# Reading a nanobody interface on stage V sporulation protein S

The target, stage V sporulation protein S from Erysipelotrichales: MKNGNKVMKITKGVIRTEEGIQDIPAYVTKCSSSLMHFLEEGSTVTIKAMGNRAIANTMKTIARAGKLLETENKILEISTPVFILEKIADTDSELAVFNINVSVR

The starting binder, a 118-residue nanobody: QVQLQESGGGLVQAGGSLRLSCAASGSTSSIDVMGWYRQAPGKEREFVAAITDDGYALYADSVKGRFTISRDNAKNTVYLQMNSLKPEDTAVYYCAVDLASSDSYDYWGQGTQVTVSS

Structure prediction before any mutation:
């Protein structure tokens, strides 16, 4: 229906317990499926992530989506990643949020 | 900077129920995981349950099937519904959050006492 822009948040994908960090099952796969859904609709996607693990999950998500698109002879295109300061609601504080735009050529 | 306020603890008979709440304030937009830990006298703090912002929940084996964690993202509040309570559930229950930007740090509440009498 539309060729607009979608925003996705990708997180660390873990839960901490007394036994250590537990990965959320199939988190990168779920993220990749969501990304592919938007891209197949013709949308561009802005992915937002905070912190090292979330950024790694973002890149894994993009890599998986790119491999899937390759089987359809499509090329995934990404922007130069940037950090954008975003204001924390109801405060004067800001957080640096990783942003990368993803589209199909 | 996240501040956590627990409520809902108390004394209850075995087999009974309690519902704990924990409201977060401050830098709440960066919260990834909200959860509950507990510490009984003379024991180390142990994991009870946690829930992600998109609703994936993880439970300790000892509470699975009896406890339900839920979260209201609009209120930045996590809940723990505790059913079929047993004396061994007696502990101070702590709310905890894990921030999206942090690899290893949590914020903790001051705790609420749950006492289950036999």

The site centered on target strand residues I15 and R16, flanked by loop residues including K12, T17, E18, I24 and M50. The binder reached it with all three complementarity-determining regions (CDRs) and part of its framework.

All structures and binding outcomes here were computed, not measured. Numbering is sequential along each chain, not by an antibody scheme. Each trial was built on and compared with the baseline, the best design so far.

## 1. G26E + S29R + Y56P

Predicted binding after G26E + S29R + Y56P was far weaker. In CDR2, Y56 had rested against target I15, I24 and P25, while CDR1 residues G26 and S29 made little or no contact. Proline lacks tyrosine's broad ring and constrains the backbone, a plausible cost, but the variant had no reliable pose to confirm it.

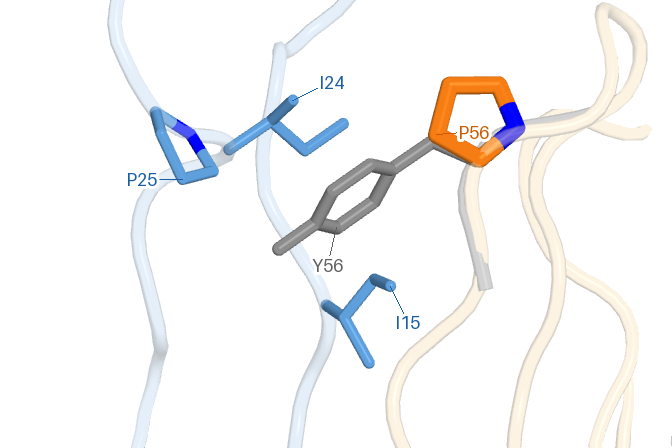
Y56P overlaid on the earlier pose near target I15, I24 and P25, with the old side chain gray, the new one orange and target residues blue. Throughout, dashed lines are the polar contacts of just the one model drawn; a bond that most other predictions lack is treated as absent in the text.

## 2. L58Y + D106G

L58Y + D106G was predicted to be highly unfavorable for binding. CDR2's L58 had lain against target I15 and Q22, and CDR3's D106 had formed a salt bridge with target R16. The variant could not be placed confidently. Crowding by tyrosine, loss of the acid, or both may have been responsible.

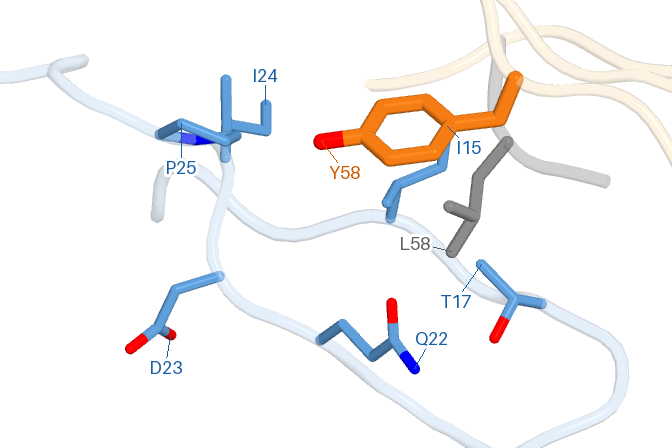
L58Y beside target I15, T17, Q22, D23, I24 and P25.

## 3. S27E + S30L + Y56P

With S27E + S30L + Y56P in place, the modelled target was engaged worse than by the baseline. In CDR1, S27 had only grazed target I88, and S30 had no steady partner. No dependable pose emerged. A second loss involving Y56P cast suspicion on removing the ring from target I24, without isolating it.

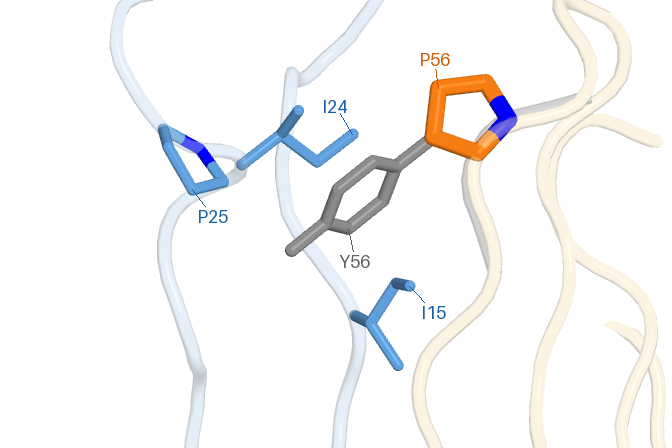
Y56P overlaid on the earlier pose beside target I15, I24 and P25.

## 4. D53I + S104D

For D53I + S104D, computed binding went up. CDR3's S104 had merely brushed target R16, whereas D104 packed against it and formed a salt bridge. In CDR2, position 53 traded a faint contact with target K9 for one with T11. Binder D32 also gained a salt bridge to target K12, and binder D103 settled against target I21. Charge pairing offered the likeliest explanation, and both substitutions entered the baseline.

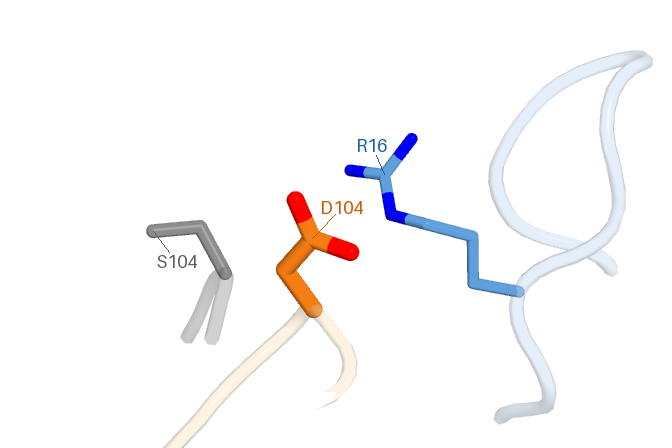
S104D beside target R16, with the old binder overlaid on the new pose.

## 5. A50M

Introduced into this binder, A50M was a major setback for predicted binding. CDR2's A50 had sat directly against target I15, and the methionine variant had no credible pose. Because the substitution came alone, the loss belonged to it. Methionine is also hydrophobic but much longer, which suggested too little room against the target strand.

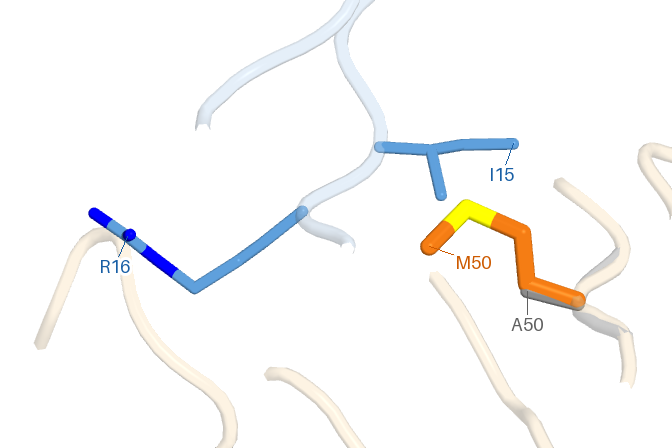
A50M overlaid on the earlier pose near target I15 and R16.

## 6. S27A + S30E + T52A

Binding after S27A + S30E + T52A was predicted to be much weaker. S27 had skimmed target I88, A89 and T91, S30 had packed against target M50, and CDR2's T52 against target I15 and I24. A charge beside methionine or reduced packing at position 52 could have hurt, but the pose was too uncertain to tell.

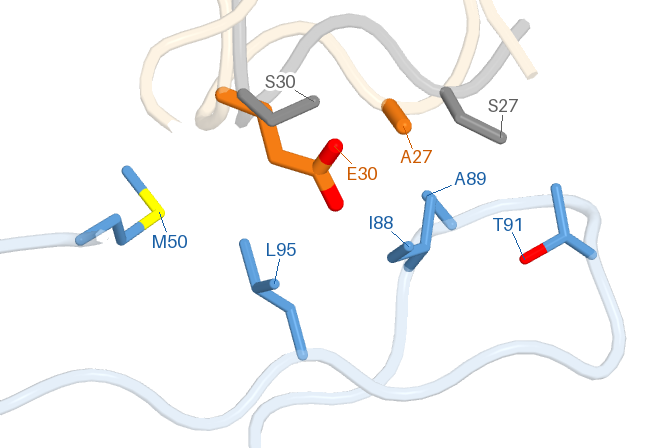
S30E and S27A near target M50, I88, A89, T91 and L95.

## 7. S29F + V33I + L58A

S29F + V33I + L58A was roughly neutral for predicted binding. F29, like serine, found no steady partner, CDR1's I33 kept valine's contact with target I15, and A58 gave up most of leucine's packing.

The pose shifted. Framework F47 gained packing against target R16 and E18, and framework A60 against E18. However, the salt bridge from binder D32 to target K12 disappeared, as did hydrogen bonds from binder Y37 to the target R16 backbone and from the F47 backbone to target E18. Gains and losses apparently cancelled, and the baseline stood.

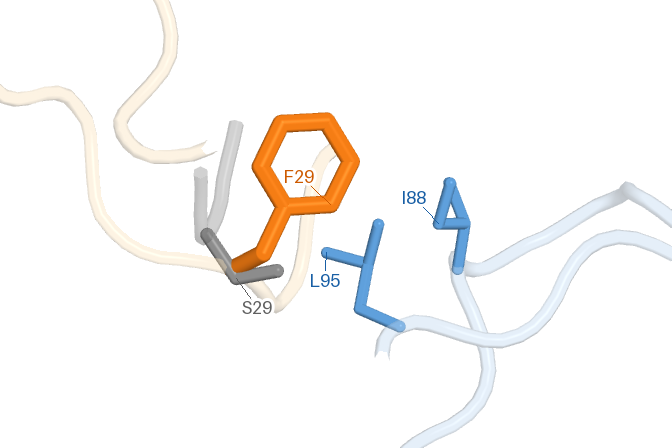
S29F near target I88 and L95.

## 8. L58A

With L58A alone, the target was predicted to be engaged better than by the baseline. Leucine had pressed against target I15 and Q22, while alanine only brushed I15 and T17. Binder F47 gained packing against target E18, although the Y37 and F47 hydrogen bonds were again lost and binder D61 approached the like charge of E18.

These contacts did not clearly explain the gain, but a smaller side chain may have let the framework settle differently. L58A was kept, and the result implied that S29F and V33I together had offset its benefit in trial 7.

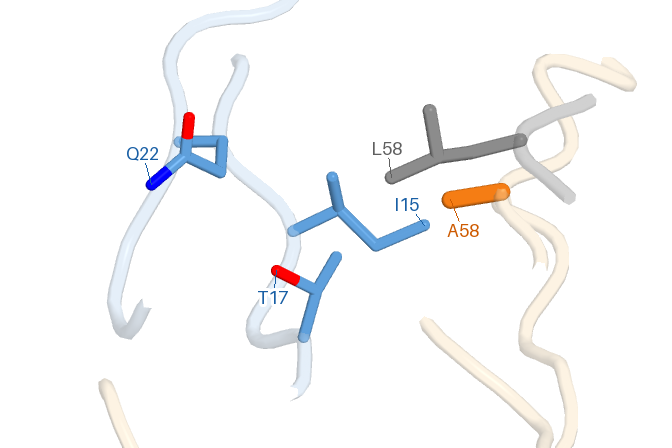
L58A beside target I15, T17 and Q22.

## 9. S29R + I51V + D54Q

For S29R + I51V + D54Q, computed binding fell sharply. The original contacts were all light: S29 with target M50, and CDR2's I51 with target I15 and D54 with target T11 and Y27. The variant had no trustworthy pose, and such marginal contacts did not account for the loss.

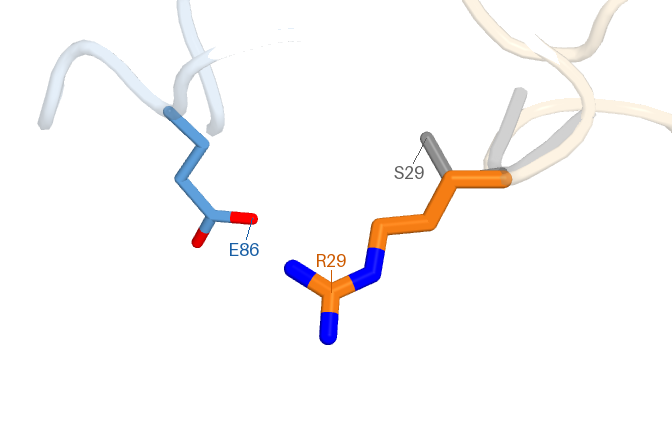
S29R overlaid on the earlier pose near target E86.

## 10. S30L + I51L + Y105P

S30L + I51L + Y105P was a setback for modelled binding. L30 packed against target M50, I88 and L95, where serine had made only light contact, and binder S27 gained a hydrogen bond to the target A89 backbone. Position 51 still just touched target I15. In CDR3, however, Y105 had packed against target R16 and hydrogen-bonded to its backbone, and proline scarcely reached it. That loss, or proline's constraint on the loop, may have outweighed the new hydrophobic contacts.

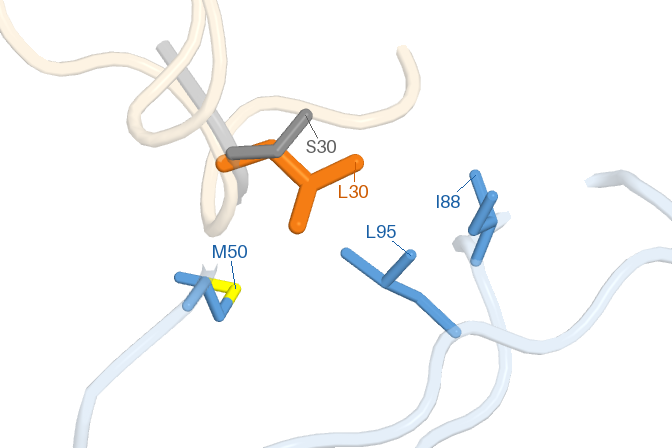
S30L beside target M50, I88 and L95.

## 11. V33I + T52N + S101T

Predicted binding after V33I + T52N + S101T was stronger. The longer I33 extended valine's packing from target I15 to V14 and R16. N52 gave up threonine's contact with target I24 but kept I15 and hydrogen-bonded to the V14 backbone, a natural role for an amide beside a strand. CDR3's position 101 remained peripheral, near target G51.

Binder I53 and D54 engaged target T11, the latter through a hydrogen bond, and binder F47 packed against target R16. Binder D32 lost its salt bridge, and A50 and D104 lost packing. A closer fit along the strand probably prevailed, and all three substitutions were carried forward.

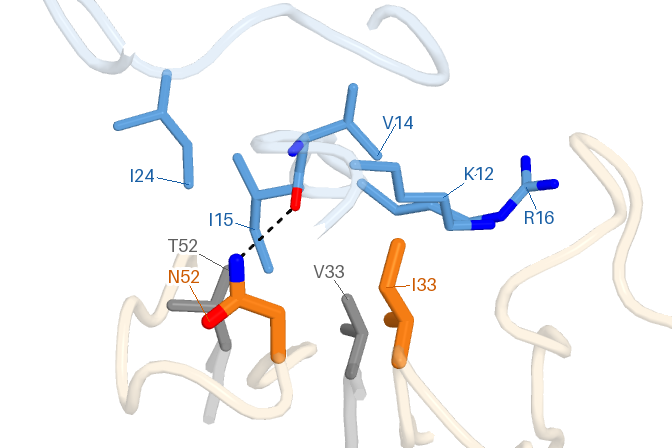
V33I and T52N beside target K12, V14, I15, R16 and I24.

## 12. D32Q

D32Q was strongly unfavorable for predicted binding. In CDR1, both aspartate and glutamine packed against target K12, but binder I53 lost its packing against target T11. Although D32 had no salt bridge in this baseline, its negative charge may still have complemented the lysine, or its shorter length may have fitted better.

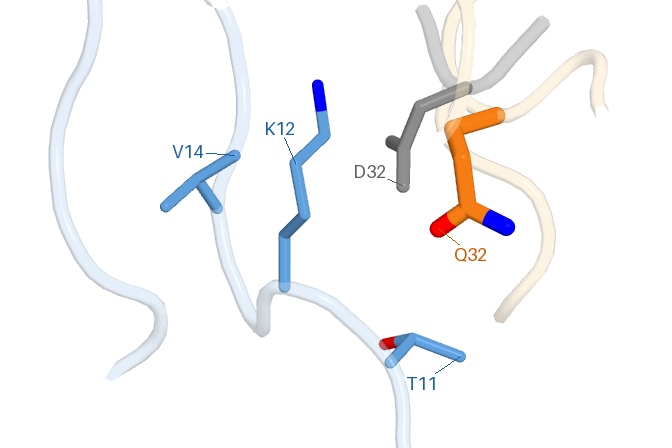
D32Q beside target T11, K12 and V14.

## 13. A57I + D98E + Y105Q

With A57I + D98E + Y105Q in place, the modelled target was engaged better than by the baseline. CDR2's I57 lightly touched target I15, where alanine had made no steady contact. CDR3's E98 preserved aspartate's salt bridge with target R16 through a longer side chain. Q105 gave up tyrosine's packing against that arginine, while binder A50 gained some.

The arginine may have been better accommodated, though no substitution could be credited alone. All three joined the baseline, showing that tyrosine at position 105 was dispensable in this setting.

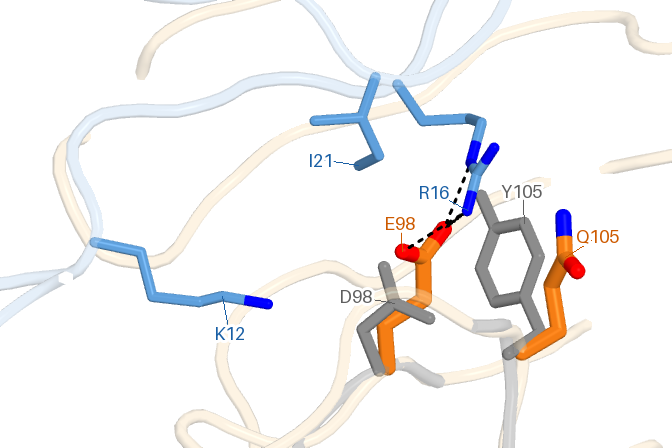
D98E and Y105Q near target K12, R16 and I21.

## 14. S30G

For S30G, computed binding stayed about level. Serine had packed against target L95, whereas glycine barely reached M50 and L95. This edge contact therefore seemed to contribute little, and the baseline kept S30.

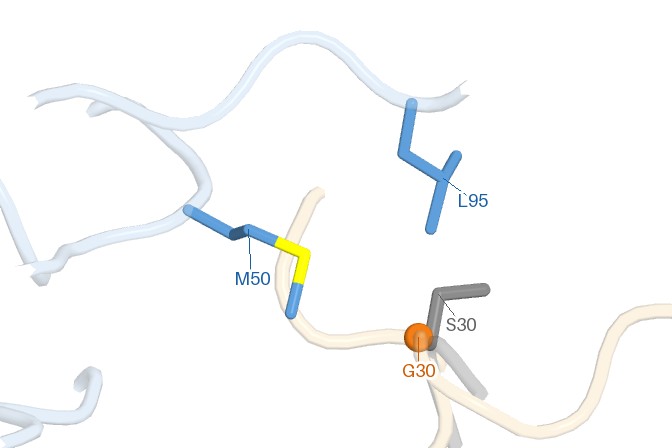
S30G near target M50 and L95.

## 15. Y56G + D103G + Q105W

Y56G + D103G + Q105W set predicted binding back. G56 lost tyrosine's packing against target I24. In CDR3, G103 kept the backbone hydrogen bond to target R16 but lost aspartate's salt bridge with R53, on a target helix. W105 packed against target R16, while binder A50 ceased to. Binder E98 gained a salt bridge to target K12, and binder D54 and T101 packed against target Y27 and M50, respectively. These gains apparently could not replace the ring and the acid.

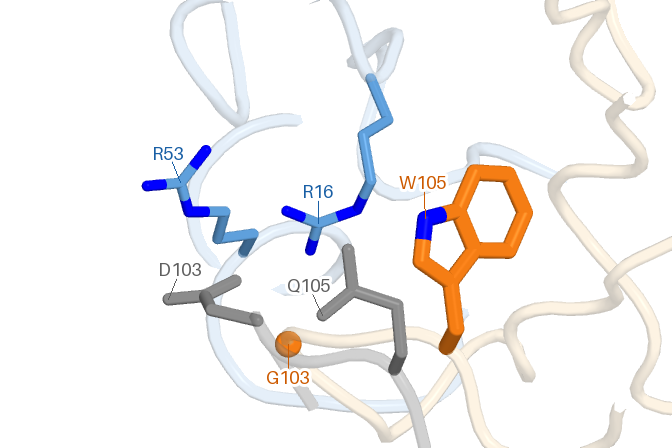
D103G and Q105W near target R16 and R53.

## 16. D54L + D103R + D104Y

Binding after D54L + D103R + D104Y was predicted to be far weaker. L54 packed against target T11 and Y27 but could not make aspartate's hydrogen bond. R103 kept its backbone bond and reached target I21, yet placed a positive charge beside target R53. Position 104 still only grazed target R16. Binder D32 and A100 gained polar contacts with target K12, while binder I53 lost its packing against target T11. Repulsion in place of a salt bridge was a likely contributor, though not isolated.

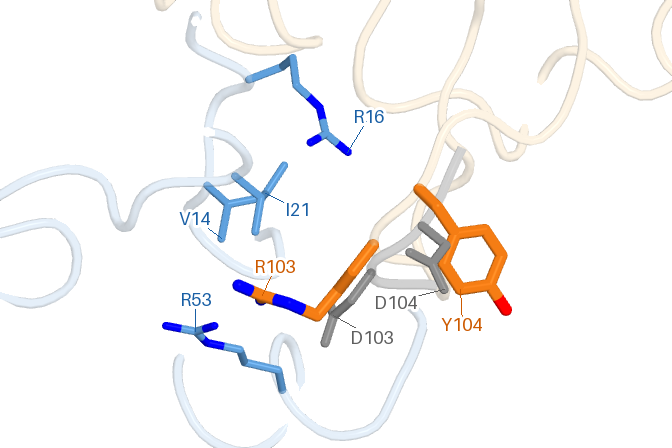
D103R and D104Y near target V14, R16, I21 and R53.

## What the predictions favored

The best design came from trial 13 and carried V33I + T52N + D53I + A57I + L58A + D98E + S101T + S104D + Y105Q. It had a confidently modelled interface and was predicted to bind far better than the starting nanobody.

Its sequence: QVQLQESGGGLVQAGGSLRLSCAASGSTSSIDIMGWYRQAPGKEREFVAAINIDGYIAYADSVKGRFTISRDNAKNTVYLQMNSLKPEDTAVYYCAVELATSDDQDYWGQGTQVTVSS

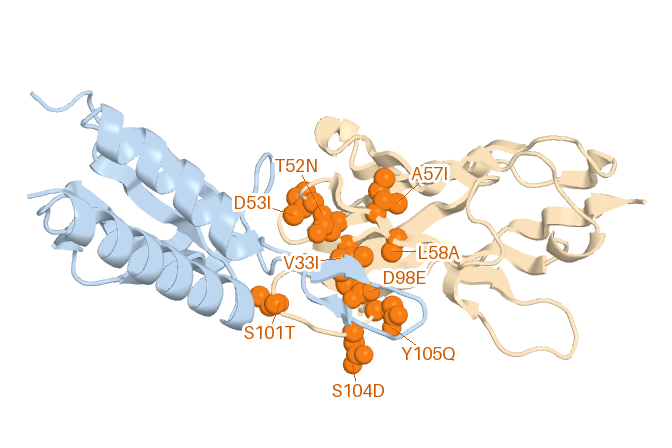
The final complex, with the target pale blue, the binder pale orange and side chains that differ from the start as orange spheres.

The predictions favored a close fit along target V14, I15 and R16, with hydrophobic I33 and the amide of N52 against the strand, and framework F47 extending the packing to target T17 and E18. Binder D54 hydrogen-bonded to target T11, Y56 covered target I24, and the CDR3 backbone bonded to target K12 and R16. Acids suited the target's basic residues: binder D32 beside K12, E98 with R16 and D103 with R53.

Single substitutions gave the firmest guidance, favoring alanine at binder positions 50 and 58 and aspartate at 32, while position 30 tolerated glycine. Grouped substitutions argued more tentatively against removing the ring at 56, placing proline at 56 or 105, and removing or reversing the charge at 103.